# Side-chain changes in a minibinder against a UPF0033 domain-containing protein

The target was a UPF0033 domain-containing protein from Pseudomonadota.

Target sequence: MSDNEQDISVIGSSCPVPLIKLSQAVAEMAQGETLTITGDDPIFEVGVRDFCEANGHEILDVKVHAGGRIEIHIKV

Starting binder sequence: SNLSAAGKITLLRNNARVIIRVLLRAGNDDVEMIIENMLDYRDGQGVEMSDADLERFVREEHARIAKEVAAEQAAANQ

Predicted complex (target, then binder):
């Protein structure tokens, strides 16, 4: 079983674009695989948390960076 | 290899519901923009769902979730 990890940036995008790109990435992933998604939309973190709750994905880590950038590590 | 046809529809539906709720809670009720984005998602992911079925699903869920969010906000204002 291969460890495929994706790293996606949605900086500069606003809802719904970050969640659509997250959903597109998840559709290509097997259970247990991980990805990192980074965004700076004011509702980005809330949206990703809601997406993960709705779909049963685990948030492994959240890193807050300068300029409102939030990096979220997800296990699907 | 990937999700089944039914699994792709389920993922689309779940994603649409999350998007609807997040936007409504943020004060954005533009259902036409949501439909447009979900149609593009469907096409990009090869989801087997007609224009009519997708639009109906989004409009029905938007109306249902909008009532939930409006009730939440009305209670908060009392």
């Amino acid at each position: 079983m291969s460890d495929n990890e994706q790293d996606i940036s949605v900086i500069g995008s606003s809802c719904p674009v970050p969640l659509i790109k997250l959903s597109q990435a998840v559709a290509e992933m097997a259970q247990g695989e991980t990805l990192t998604i980074t965004g700076d939309d004011p509702i980005f973190e809330v949206g990703v948390r809601d997406f993960c709750e709705a779909n049963g994905h685990e948030i492994l880590d959240v890193k807050v960076h300068a300029g409102g950038r939030i990096e979220i590590h997800i296990k699907v | 290899s990937n999700l089944s046809a039914a699994g792709k529809i389920t993922l689309l539906r779940n994603n649409a519901r999350v998007i609807i709720r997040v936007l409504l809670r943020a004060g954005n009720d533009d259902v036409e923009m949501i439909i447009e984005n979900m149609l593009d998602y469907r096409d990009g992911q090869g989801v087997e769902m007609s224009d009519a079925d997708l639009e109906r699903f989004v409009r029905e869920e938007h109306a249902r979730i909008a009532k939930e969010v409006a009730a939440e906000q009305a209670a908060a204002n009392q």

Nothing was measured in the laboratory; all structures and effects on binding were predicted by a model.

## Round 1

Introduced into the starting binder, glycine in place of Ile19 and serine in place of Gln45 produced a large loss in predicted binding. Ile19, in the binder's first helix, had rested against target Pro16, Leu19 and Ile20, and Gln45, in the second, against target Gln24. The variant could not be placed reliably. Glycine offers no side chain to this nonpolar patch and weakens helices, making it the likelier cause.

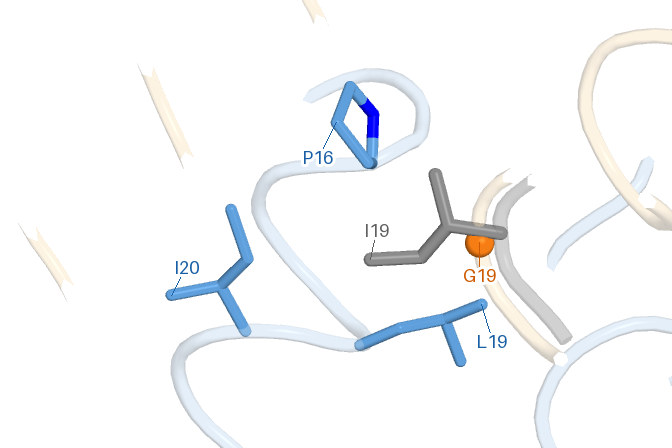
Glycine in place of binder Ile19 near target Pro16, Leu19 and Ile20, with the old side chain gray, the new residue orange and target residues blue. These views use one predicted model apiece and draw its polar contacts as dashes; the text follows the consensus of the predictions, so the two can differ.

## Round 2

With valine in place of both Ile19 and Met33, predicted affinity fell. Both valines still met target Pro16, and Val19 kept target Leu19, but it no longer reached target Ile20. Binder Asn14 also lost its hydrogen bond to target Asn55. The shorter side chains may have seated the binder less snugly.

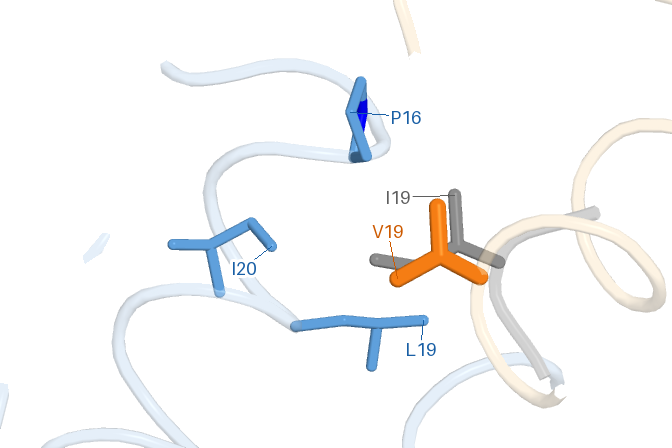
Valine in place of binder Ile19, with target Pro16, Leu19 and Ile20.

## Round 3

With histidine in place of Asn37 and arginine in place of Gln73, predicted engagement with the target strengthened, and this variant became the running best. In the second helix, Asn37 had touched target Pro16 and Ile20, whereas His37 touched only the proline. Position 73, in the third helix, had no lasting target contact before or after. The contacts did not explain the gain.

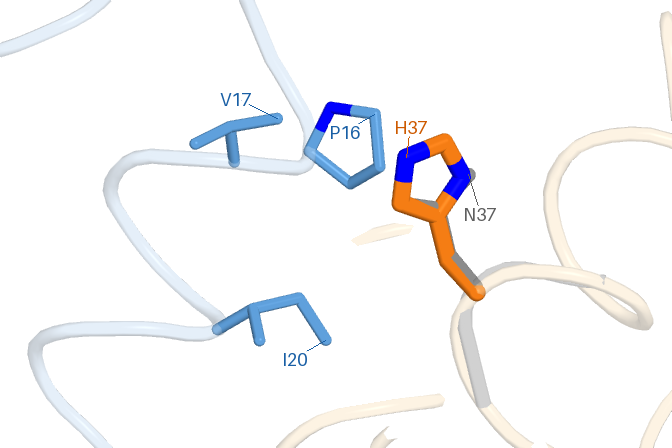
Histidine in place of binder Asn37, with target Pro16, Val17 and Ile20.

## Round 4

Glutamine in place of Leu11, with asparagine in place of Ala26, greatly worsened predicted affinity. Leu11 had lain against target Ala27 and Phe51, but glutamine lost the aromatic ring, as did binder Asn15. Asn26 retained the alanine's contact with target Ile43. Both changes put polar amides against nonpolar surfaces, which probably repaid little of the cost of shedding water.

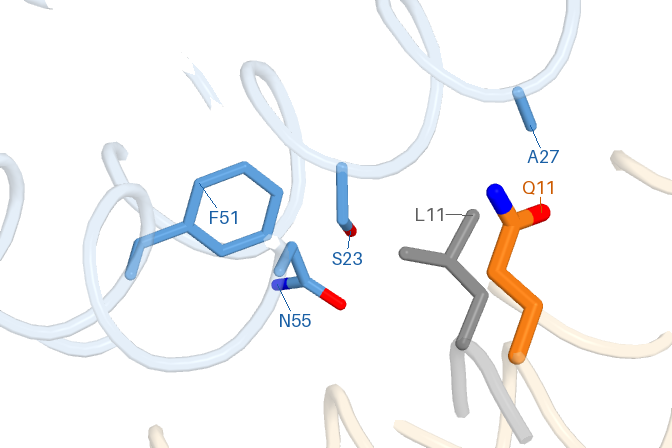
Glutamine in place of binder Leu11, with target Ser23, Ala27, Phe51 and Asn55.

## Round 5

With threonine in place of Val18, modelled binding moved sharply downward from the running best. Threonine kept the valine's contacts with target Asp50 and Phe51 and added target Leu19. Since the two side chains are nearly the same shape, the likely penalty was a hydroxyl buried where a methyl group had been.

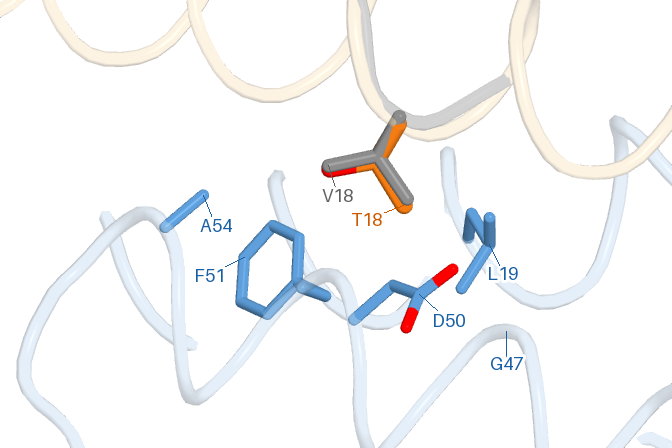
Threonine in place of binder Val18, with target Leu19, Gly47, Asp50, Phe51 and Ala54.

## Round 6

For predicted binding, valine in place of Leu3 and asparagine in place of Leu23 were together highly detrimental. Leu3, in the binder's opening loop, had covered target Ala27, while Leu23, in the first helix, had met Cys15 in a target loop. No dependable binding arrangement emerged. Shortening one nonpolar contact and making the other polar could each have contributed.

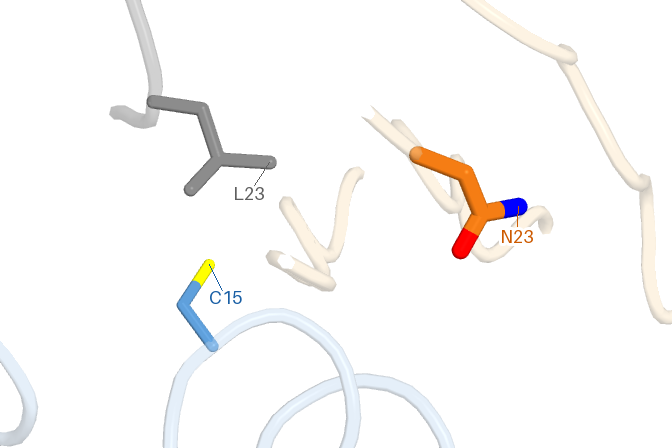
Asparagine in place of binder Leu23 near target Cys15, superimposed on the earlier design's pose.

## Round 7

Introduced into the running best, lysine in place of Asn2 and histidine in place of Arg13 produced a gain in predicted binding, and both were carried forward. Asn2 had only grazed target Glu28, whereas the longer, positively charged lysine lay against it and formed a salt bridge. Neither residue at position 13 held a target contact, and binder Tyr41 lost target Ile20. The charge pair was the plausible source of the gain, although it was not tested alone.

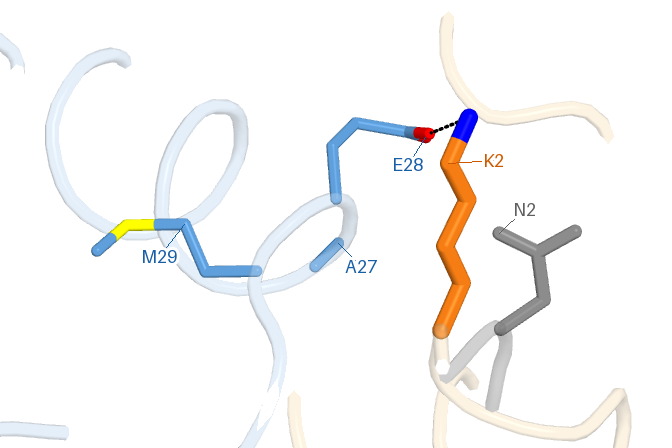
Lysine in place of binder Asn2, with target Ala27, Glu28 and Met29.

## Round 8

With proline in place of Ile19 and isoleucine in place of Val22, predicted affinity dropped steeply. Pro19 still met target Pro16 and Leu19, and Ile22 extended beyond target Ile43 to Cys15, Val46, Gly47 and Asp50. However, binder Asn15 lost its hydrogen bond to the backbone of target Leu19. Proline cannot donate a helical hydrogen bond and may have distorted the first helix.

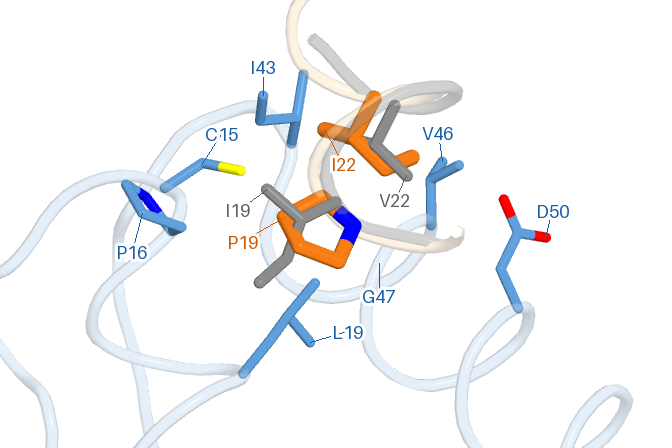
Proline and isoleucine in place of binder Ile19 and Val22, with target Cys15, Pro16, Leu19, Ile43, Val46, Gly47 and Asp50.

## Round 9

With threonine in place of Val18, now in the updated running best, predicted engagement faded markedly. Contacts with target Asp50 and Phe51 persisted, and binder Val22 gained target Asp50. The agreement with round 5 suggested that this position needed a nonpolar side chain as well as a fitting shape.

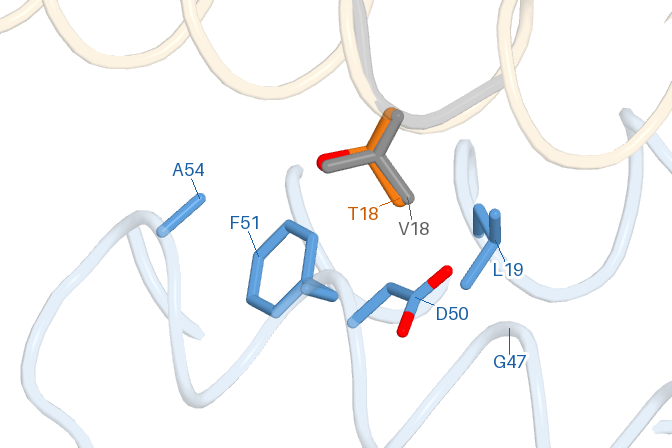
Threonine in place of binder Val18, with target Leu19, Gly47, Asp50, Phe51 and Ala54.

## Round 10

Leucine in place of Lys2, with tryptophan in place of Ile19, left predicted affinity much worse. The model found no convincing position for the binder. Leucine could not pair with the charge of target Glu28, and the bulky indole may have overfilled the space beside target Pro16 and Leu19.

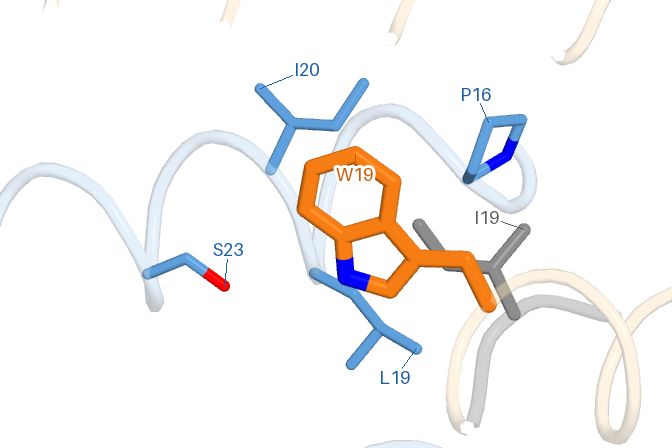
Tryptophan in place of binder Ile19, with target Pro16, Leu19, Ile20 and Ser23.

## Round 11

With tryptophan in place of Ser1 and arginine in place of Asn15, modelled binding moved far downward. Ser1 had only brushed target Met29 and Ala30, whereas Asn15 had sat against target Ser23 and Phe51 and hydrogen-bonded to the backbone of target Leu19. The variant's placement was uncertain. A long, charged side chain in this largely nonpolar site seemed the more probable cause.

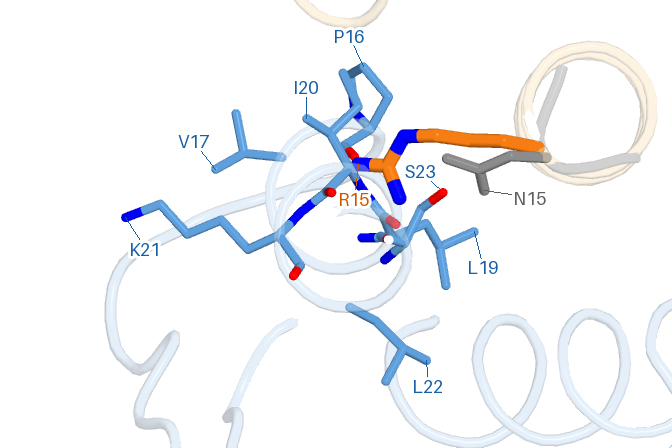
Arginine in place of binder Asn15 near target Pro16, Leu19, Ile20 and Ser23, superimposed on the earlier design's pose.

## Round 12

For predicted binding, asparagine in place of Leu11 and lysine in place of Ile19 were severely detrimental. Leu11 had contacted target Val26, Ala27 and Phe51, and Ile19 target Pro16 and Leu19. No reliable complex resulted, perhaps because both hydrophobic patches now faced groups that prefer water.

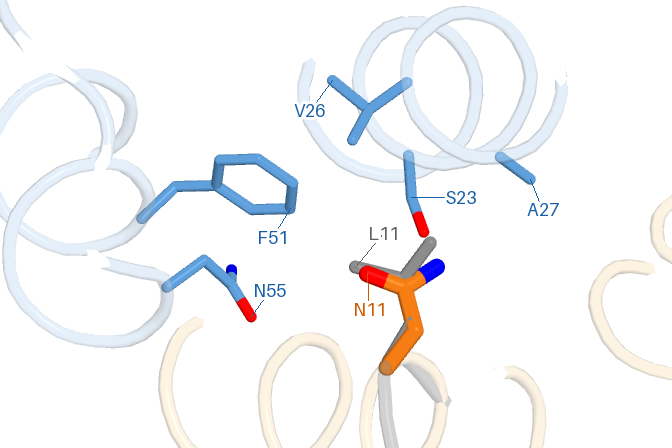
Asparagine in place of binder Leu11 near target Val26, Ala27 and Phe51, superimposed on the earlier design's pose.

## Round 13

Introduced alone into the running best, proline in place of Ile19 produced a large loss in predicted binding. The isoleucine had lain against target Pro16 and Leu19, but the variant had no well-defined position on the target. Proline was thus sufficient for a loss like that of round 8, presumably by disturbing the helix.

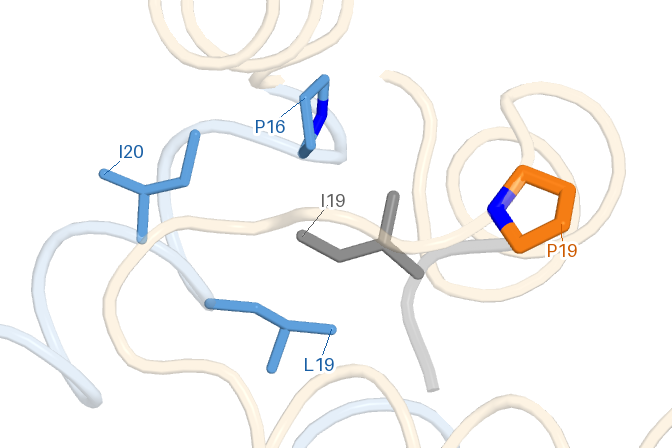
Proline in place of binder Ile19 near target Pro16, Leu19 and Ile20, superimposed on the earlier design's pose.

## Round 14

With aspartate in place of His37, predicted affinity declined. Histidine reached both target Pro16 and Ile20 in the model of this running best, and aspartate did likewise, but binder Met33 lost target Pro16. A carboxylate probably suited this nonpolar surface less well than the largely neutral histidine or the original asparagine.

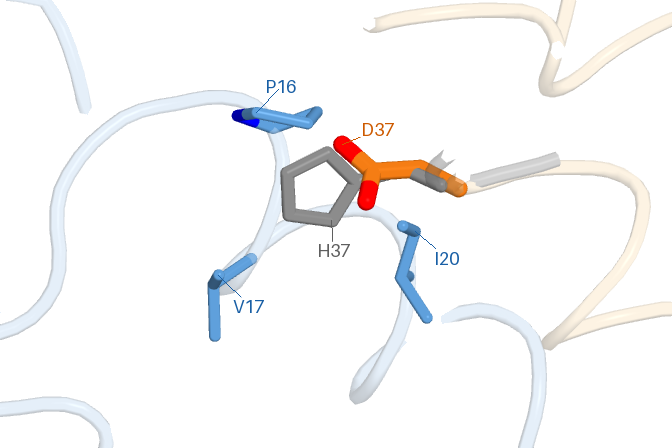
Aspartate in place of binder His37, with target Pro16, Val17 and Ile20.

## Round 15

With lysine in place of Leu3 and methionine in place of Leu23, predicted engagement weakened greatly. Met23 kept target Cys15 and added target Pro16, but Lys3 only skimmed target Ala27 and Met29. Binder Lys2 lost its packing against target Glu28, and binder Leu11 lost target Phe51. Removing the leucine from the opening loop may have loosened that end of the interface, although methionine could have shared the responsibility.

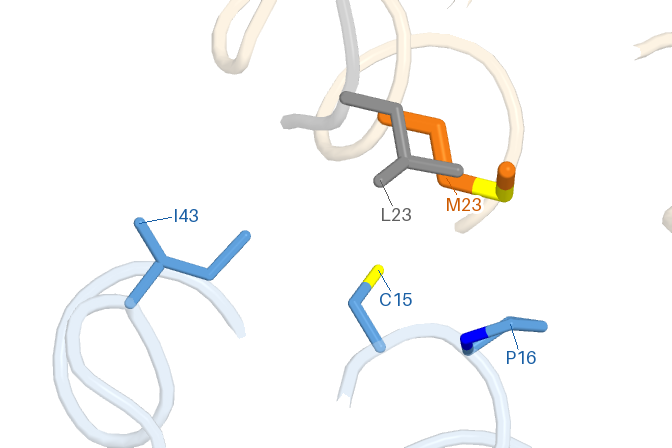
Methionine in place of binder Leu23, with target Cys15, Pro16 and Ile43.

## Round 16

Methionine in place of Val22 worsened predicted affinity. It retained target Ile43 and reached on to target Val46 and Gly47. Several contacts appeared elsewhere, but binder Ala26 lost target Ile43 and binder His37 lost target Ile20. The longer, more flexible side chain may have shifted the binder without improving its fit.

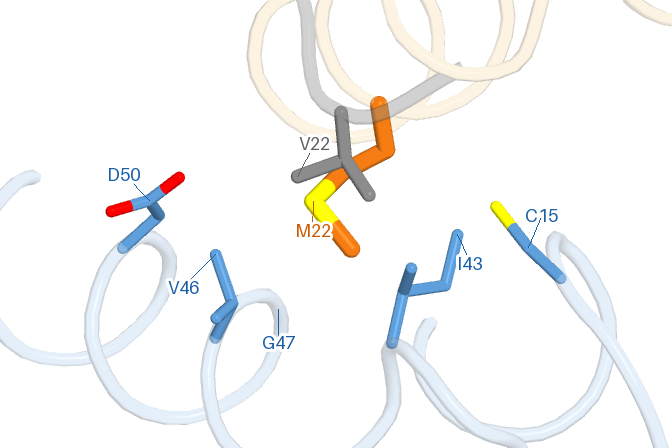
Methionine in place of binder Val22, with target Cys15, Ile43, Val46, Gly47 and Asp50.

## Round 17

With histidine in place of Leu23, modelled binding moved steeply downward. The leucine had rested on target Cys15, but the variant could not be positioned with any certainty. A rigid, polar ring was probably a poor substitute here, consistent with the loss when asparagine was tried in round 6.

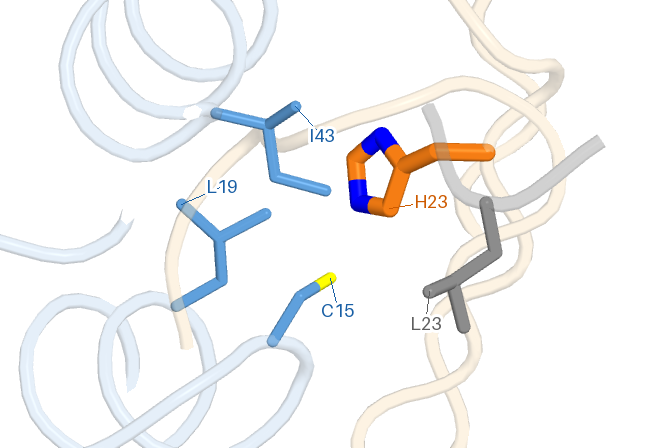
Histidine in place of binder Leu23 near target Cys15, Leu19 and Ile43, superimposed on the earlier design's pose.

## Round 18

For predicted binding, lysine in place of Asn15 and serine in place of Gln45 were strongly detrimental, and no credible arrangement was found. Like arginine, lysine would have brought a charge near target Leu19 and Phe51. Serine may also have fallen short of target Gln24, so the two effects could not be separated.

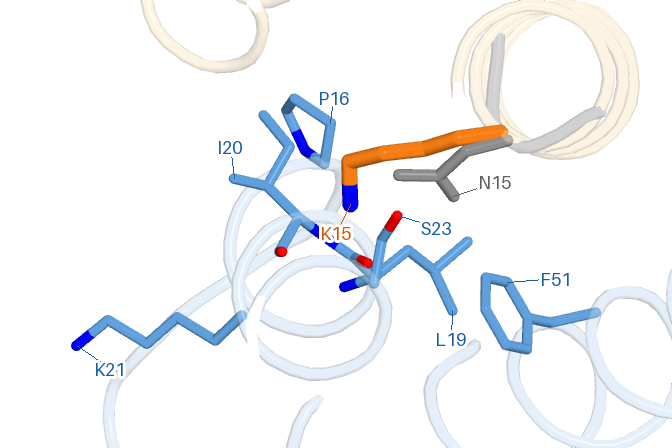
Lysine in place of binder Asn15 near target Leu19, Ile20, Ser23 and Phe51, superimposed on the earlier design's pose.

## Round 19

Introduced into the running best, leucine in place of Asn15 produced a gain in predicted binding and was retained. Leucine gave up the hydrogen bond to the backbone of target Leu19, but packed against target Leu19 and Ile20 while keeping Ser23 and Phe51. Binder Asn14 also gained target Ala54. Nonpolar burial appeared to be worth more here than the hydrogen bond.

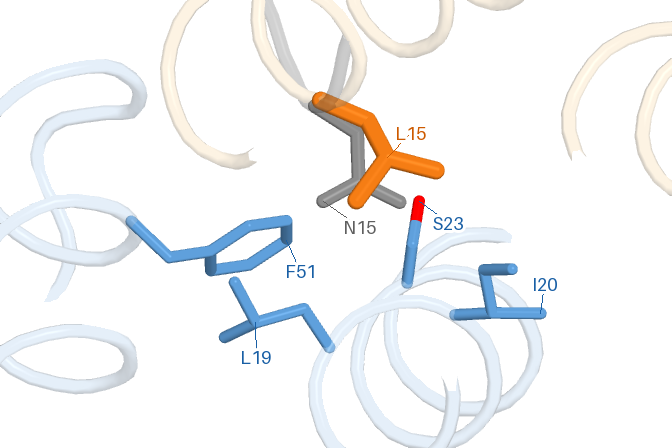
Leucine in place of binder Asn15, with target Leu19, Ile20, Ser23 and Phe51.

## The final design and the target's preferences

The best design overall was that of round 19, which carried Lys2, His13, Leu15, His37 and Arg73. It was predicted to bind far better than the starting design, and its interface was modelled with confidence.

Final binder sequence: SKLSAAGKITLLHNLARVIIRVLLRAGNDDVEMIIEHMLDYRDGQGVEMSDADLERFVREEHARIAKEVAAERAAANQ

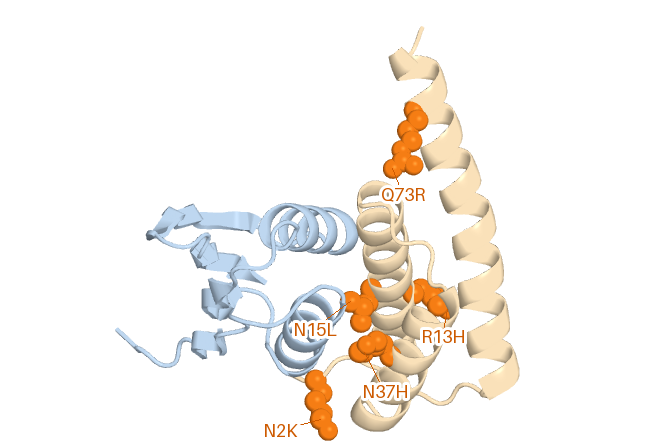
The final complex, with the target pale blue, the binder pale orange and side chains that differ from the start as orange spheres.

The predictions favored a nonpolar face on the binder's first helix: Leu11, Leu15 and Val18 around target Phe51, Ile19 against target Pro16 and Leu19, Val22 against target Ile43, and Leu23 against target Cys15. The evidence was clearest at positions 15, 18, 19, 22 and 23, each of which was changed alone.

Around this core, the predictions favored keeping binder Leu3 over target Ala27 and an uncharged binder residue 37 beside target Pro16. Binder Lys2 appeared useful next to target Glu28, although only packing, without the salt bridge, was seen in the final model. Binder Asn14 and Tyr41 hydrogen-bonded to target Asn55 and Ser23, respectively, but were never varied.

The predictions disfavored introducing polar or charged groups on the nonpolar face, proline within the first helix, and extra length at position 22. Paired changes also argued against shrinking or enlarging Ile19. Added contacts alone were a poor guide, and the model favored nonpolar side chains sized to the space available.